Side-chain changes in an antibody Fv directed at a PBSX phage terminase small subunit-like protein

The starting design was an antibody Fv, made of heavy (HC) and light (LC) variable domains, that had no reliable modelled position on its target. That target was a PBSX phage terminase small subunit-like N-terminal domain-containing protein from Paenibacillaceae, possibly one domain of the full protein. All structures and binding outcomes were computed, and none was measured.

Target sequence: MPRDRSTNRSAALKLWLKSGREMKLTEIADVLGTIASLIRKWKFVDKWDEIPLKRPRGAPGTTSDLSSIGTS

Starting design: VH: EVQLLESGGGLVQPGGSLRLSCAASGFTLSKYTMAWVRQAPGKGLEWVSRILAGIDPTHYADSVKGRFTISRDNSKNTLYLQMNSLRAEDTAVYYCAGGGEYYYGGRRSVSVAGLGHWGQGTLVTVSS VL: DIQMTQSPSSLSASVGDRVTITCRASQSVYSYLAWYQQKPGKAPKLLIYKASNLQTGVPSRFSGSGSGTEFSLTISGLQPDDFATYYCQQSQFNGSTFGQGTKVEIK

Residues are numbered sequentially along each chain rather than by an antibody scheme, and binder residues are marked HC or LC. Each design was compared with the parent sequence, meaning the best one found up to that point.

For HC R108K in CDR-H3 with LC Y30M and Y32N in CDR-L1, the model expected binding to fall. The changes kept a positive charge and removed two aromatic rings. Neither this design nor the parent sequence docked convincingly, so no contact could explain the decline.

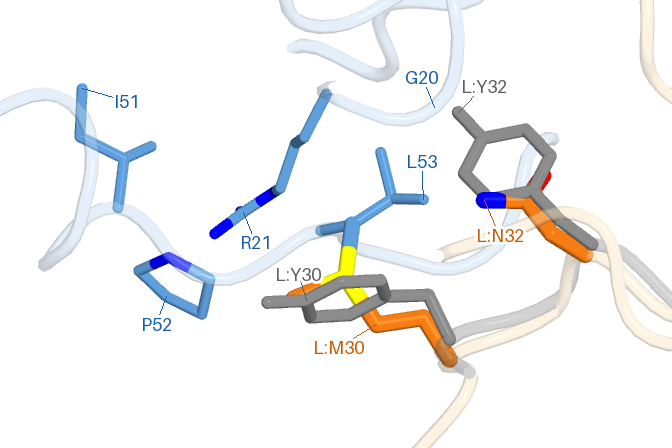
LC Y32N and Y30M near target G20, R21, I51, P52 and L53, with the old binder overlaid on the new pose, old side chains in gray, new ones in orange and target residues in blue. These views use one predicted model apiece and draw its polar contacts as dashes; the description keeps to bonds found in a majority of the models.

All told, the variant with HC R107N, LC Y32R and LC N94K was predicted to bind more weakly. It removed a positive charge from CDR-H3 and added one each to CDR-L1 and CDR-L3, but its placement remained uncertain.

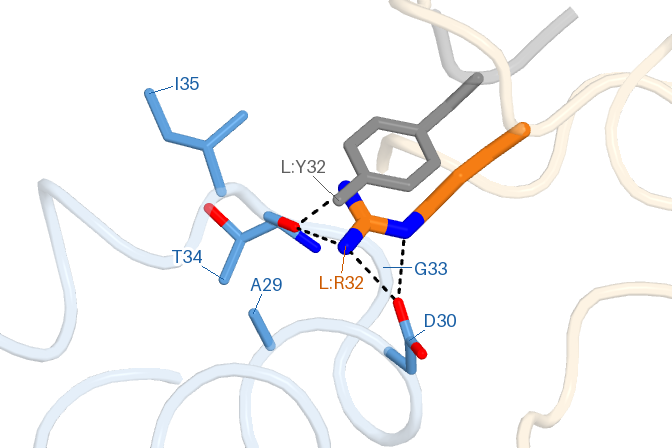
LC Y32R with target A29, D30, G33, T34 and I35.

As a result of HC R107K alone, predicted affinity was neither appreciably gained nor lost. Lysine preserved the charge in CDR-H3, although without a defined interface this said little about what the position needed.

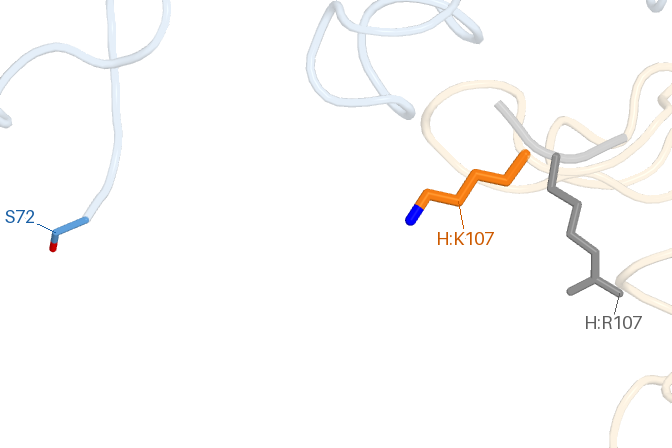
HC R107K with target S72.

Edited by HC Y103S, LC K50E and LC S91T, the binder was expected to bind less strongly. The design lost a ring in CDR-H3, reversed a charge in CDR-L2 and added a methyl group in CDR-L3. It had no dependable contacts to interpret.

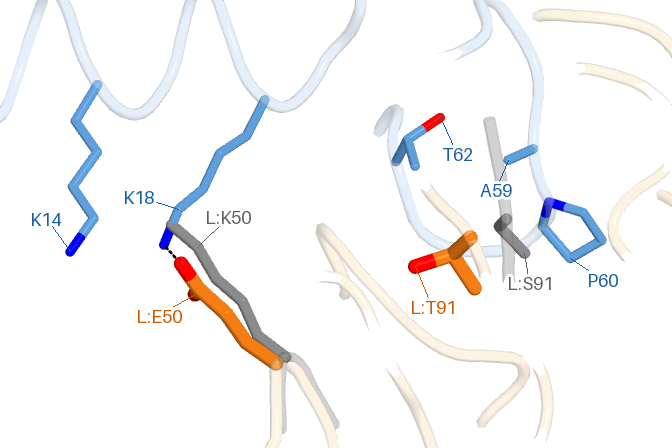
LC K50E and S91T with target K14, K18, A59, P60 and T62, the old binder overlaid on the new pose.

For HC L52V in CDR-H2 with LC K50N and F93V, modelled binding fell. Two hydrophobic side chains became smaller and a positive charge disappeared. The binding position was still unresolved, and the starting design remained the parent sequence.

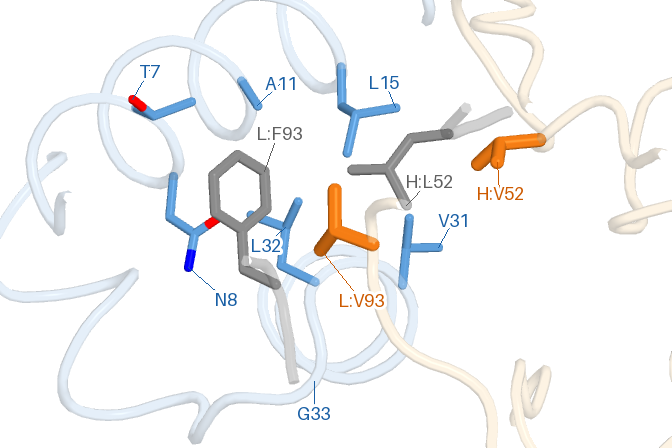
LC F93V and HC L52V with target T7, N8, A11, L15, V31, L32 and G33.

The HC G54L variant was predicted to bind the target more strongly. With glycine at this CDR-H2 position, the binder had not settled anywhere. With leucine it adopted a credible pose, and the new side chain lay against target L15, in a helix, and M23, in a loop. Covering these nonpolar residues probably supplied an anchor that glycine, lacking a side chain, could not. This design became the parent sequence.

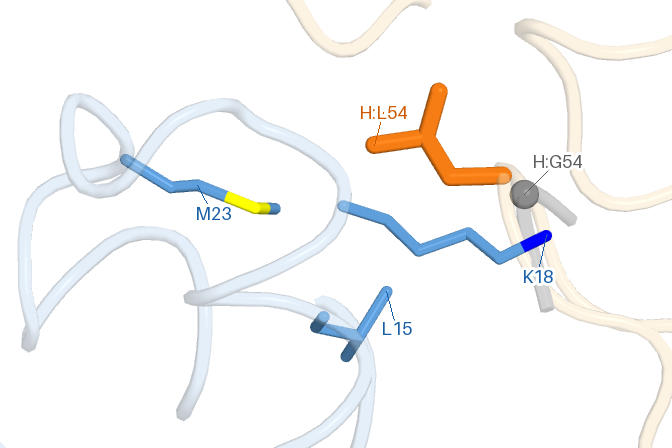
HC G54L with target L15, K18 and M23.

As a result of HC I55F, LC Y32R and LC F93H, much predicted affinity was lost. In the parent sequence, HC I55 rested against target A11, K14 and L15. LC Y32 hydrogen-bonded to target D30 and the backbone of A29 and T34, while packing against D30, G33 and T34. LC F93 contacted target T7, N8, A11 and L32, and formed a backbone hydrogen bond with L32. Replacing all three left no trustworthy pose, and their separate effects could not be distinguished.

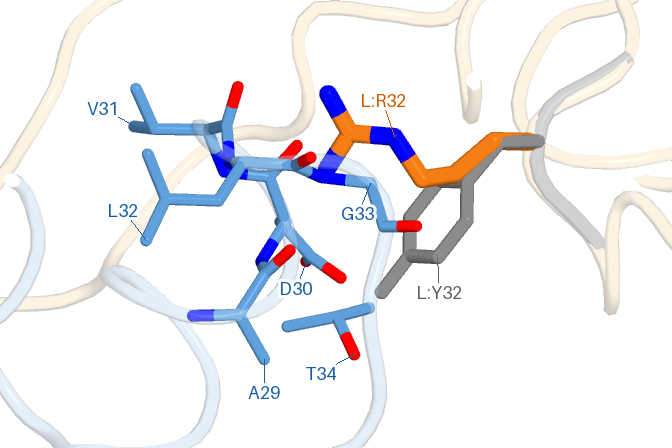
LC Y32R overlaid on the earlier pose, with target A29, D30, V31, L32, G33 and T34.

With HC R108S, the binder was expected to bind less strongly. Neither arginine nor serine at this CDR-H3 position touched the target consistently, so the contacts did not explain the result.

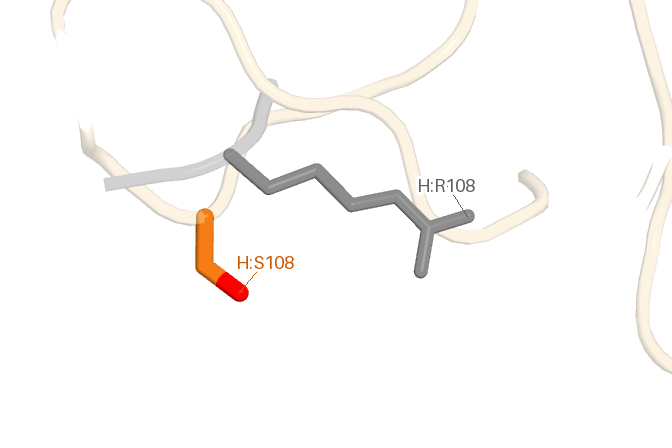
HC R108S, with the old binder overlaid on the new pose and no target residue close enough to draw.

For HC I55Q with LC Y30V and K50S, the model expected binding to fall sharply. LC Y30 had packed against target T34 and I35, and LC K50 had formed a salt bridge with target D30. The changes removed that ring and that charge and put a polar amide at HC position 55, beside target A11 and L15. Any of these could have explained why the binder no longer docked reliably.

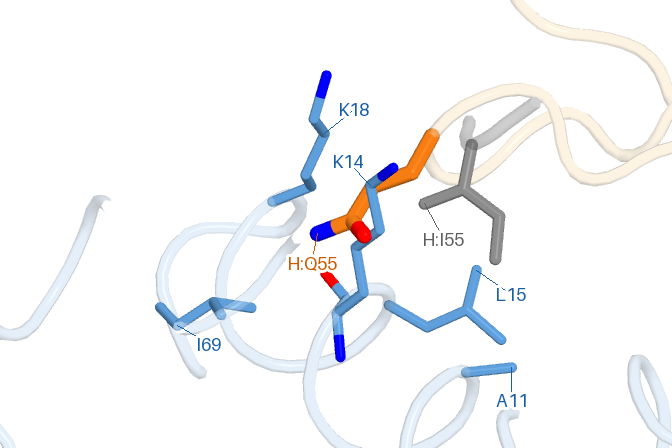
HC I55Q overlaid on the earlier pose, with target A11, K14, L15, K18 and I69.

All told, the variant with HC L52D, HC I55V and LC Y32S was predicted to bind far more weakly, and its placement became uncertain. HC L52 had only grazed target V31 and L32, but aspartate would be poorly suited to those nonpolar neighbours. Valine shortened the side chain facing the target helix, and serine could supply neither the ring nor the reach of LC Y32.

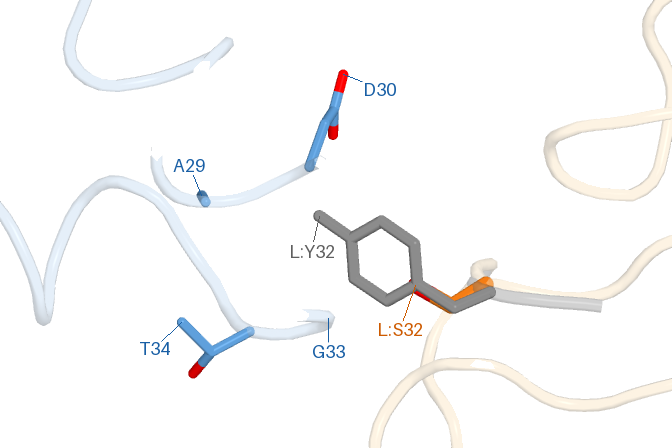
LC Y32S overlaid on the earlier pose, with target A29, D30, G33 and T34.

As a result of HC I55Y, HC S109Q and LC Q92A, predicted affinity dropped steeply and the defined pose was lost. HC S109 had made only marginal contact with target E27, as had LC Q92 with target L32 and G33. HC I55 was therefore the likeliest source of the loss. Aromatic, polar and smaller replacements had all accompanied large declines, suggesting a close fit for isoleucine, although none was tested alone.

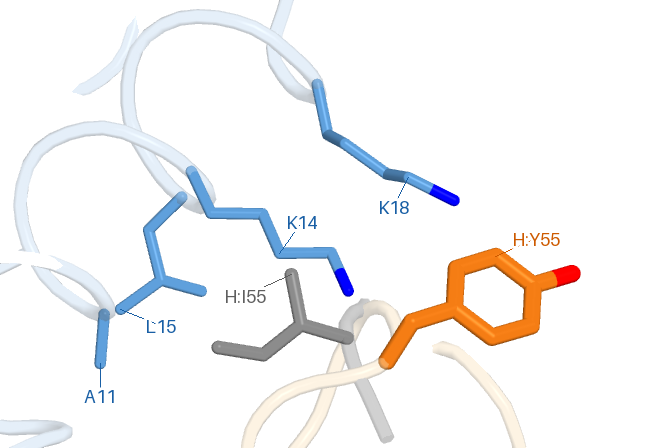
HC I55Y overlaid on the earlier pose, with target A11, K14, L15 and K18.

Edited by HC Y104R, HC S111T and LC Q92F, the binder was expected to bind more strongly. HC position 104 exchanged a glancing contact with target S19 for one with D30, bringing a positive charge near that carboxylate. HC T111 brushed target D30 as serine had, and LC F92 lightly touched target G33 and T34 rather than L32 and G33. The pose also shifted. HC L52 now packed against target L32, and HC R107 hydrogen-bonded to the backbone of target E22 while approaching the like-charged K24. LC Y32 lost its hydrogen bond to target D30, and LC F93 left target T7 and A11. The gain could not be assigned to one change, and all three were carried forward.

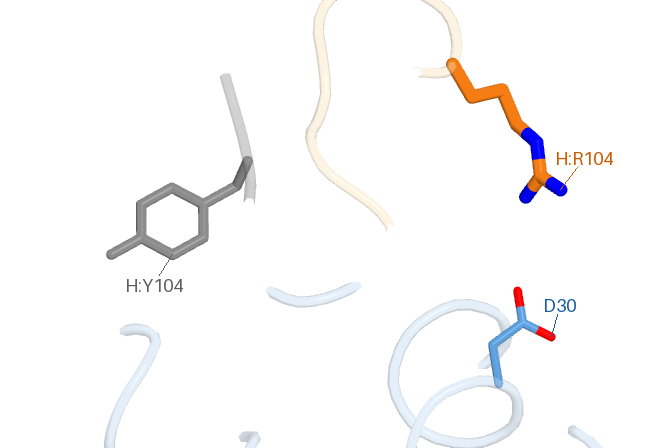
HC Y104R with target D30, the old binder overlaid on the new pose.

For HC R108S and V110P with LC K50R, the model expected binding to rise. HC P110 kept valine's packing against target V31 and added a backbone hydrogen bond with it and a contact with target L66, which HC S108 also grazed. LC R50 retained the salt bridge to target D30. Nearby, HC S109 gained packing against target E27 and a hydrogen bond to D30, and HC R104 reached target T26. HC R107 lost its bond to target E22, and LC Y32 its packing against target D30. Proline may have held CDR-H3 in a shape suited to the helix, but it was not tested alone. HC R108S had been unfavorable by itself, so it either depended on context or was outweighed. This design became the parent sequence.

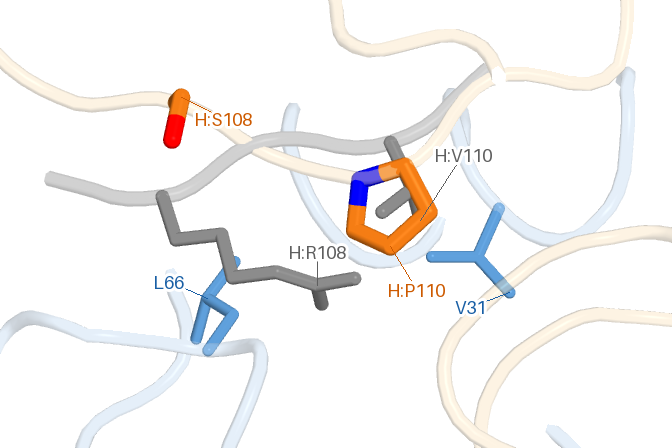
HC V110P and R108S with target V31 and L66, the old binder overlaid on the new pose.

The LC S31D variant was predicted to bind more strongly, and the change was kept. Neither residue at this CDR-L1 position made lasting contact with the target, and the only difference noted was that HC R104 stopped packing against target T26. The contacts did not account for the improvement.

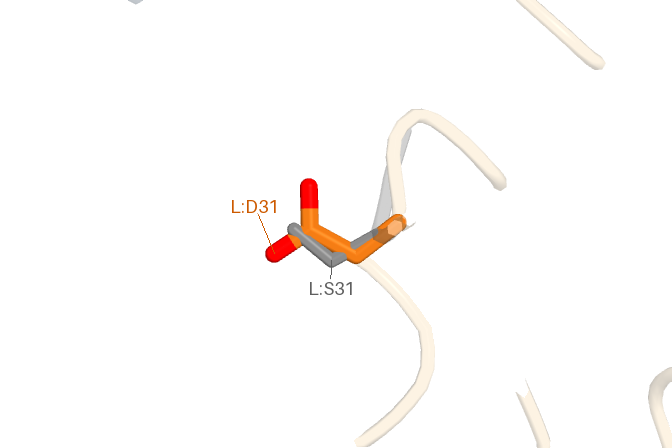
LC S31D, with no target residue close enough to draw.

As a result of HC E101P, a large amount of predicted affinity was lost. Neither glutamate nor proline engaged the target steadily, but other CDR-H3 contacts changed. HC R104 lost a salt bridge it had by then formed with target D30, and HC R107 moved away from target K24, while HC T111 gained packing against target D30. Proline probably distorted the loop that presented the two arginines. The parent sequence was retained.

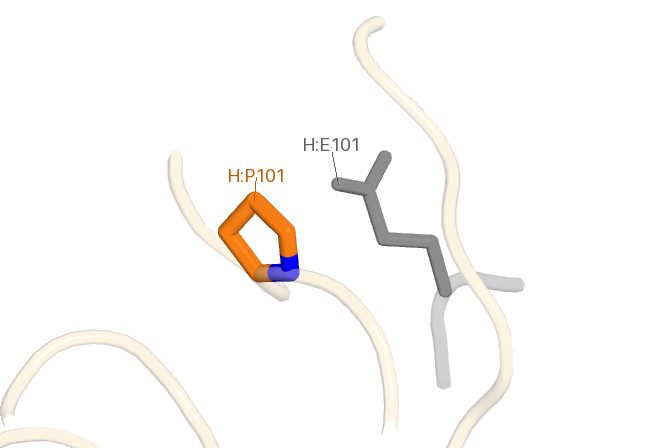
HC E101P, with the old binder overlaid on the new pose and no target residue close enough to draw.

With HC R107G, the binder was expected to bind much less strongly. Arginine had formed a salt bridge with target E27 and packed against target K24 despite their like charges. Glycine merely skimmed target D30, and a new contact between LC F93 and target W42 did not compensate. Losing a long, positive side chain likely mattered, and glycine may also have loosened the loop. This reading was compatible with the earlier neutral result for lysine and the decline in the design containing asparagine, though both lacked a reliable pose.

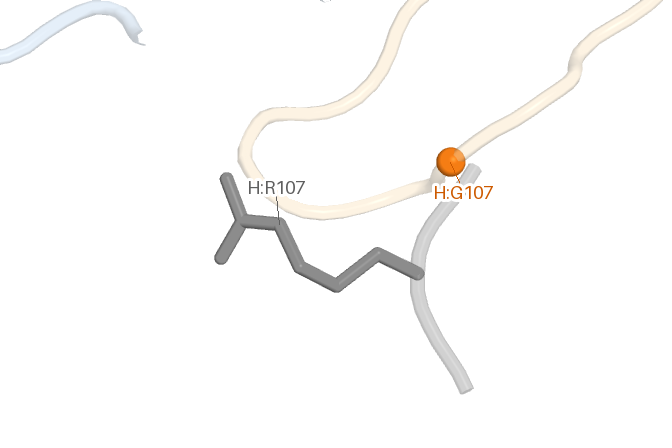
HC R107G, with the old binder overlaid on the new pose and no target residue close enough to draw.

The best design overall carried HC G54L, Y104R, R108S, V110P and S111T with LC S31D, K50R and Q92F. It was predicted to bind far better than the starting design, although its modelled interface was only moderately confident.

Final design: VH: EVQLLESGGGLVQPGGSLRLSCAASGFTLSKYTMAWVRQAPGKGLEWVSRILALIDPTHYADSVKGRFTISRDNSKNTLYLQMNSLRAEDTAVYYCAGGGEYYRGGRSSPTVAGLGHWGQGTLVTVSS VL: DIQMTQSPSSLSASVGDRVTITCRASQSVYDYLAWYQQKPGKAPKLLIYRASNLQTGVPSRFSGSGSGTEFSLTISGLQPDDFATYYCQQSFFNGSTFGQGTKVEIK

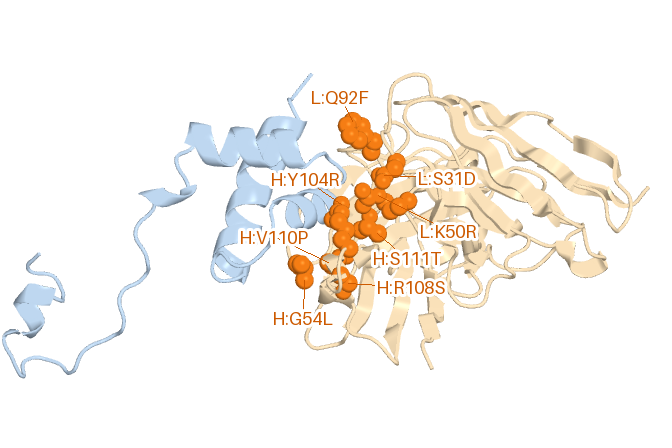
The final complex, with the target in pale blue, the binder in pale orange and the side chains that differ from the start as orange spheres.

The predictions favored a binder that covers the target's nonpolar residues with aliphatic side chains from CDR-H2: HC L54 on target L15 and M23, HC I55 on target A11, K14 and L15, and HC L52 on target L32. They favored positive side chains at the acidic part of the helix, with HC R107 paired to target E27 and both HC R104 and LC R50 to target D30, which also hydrogen-bonded to HC S109. HC P110 and V112 added backbone hydrogen bonds to target V31 and D30, respectively. Aromatic LC Y30, Y32 and F93 covered the target loop from G33 to I35, with LC F93 also reaching target D4, R5 and N8.

The changes most clearly disfavored were glycine at HC position 107 and proline at HC position 101. On weaker evidence from combined changes, the predictions also argued against replacing HC I55, removing the light-chain aromatic rings or giving up the positive charge at LC position 50.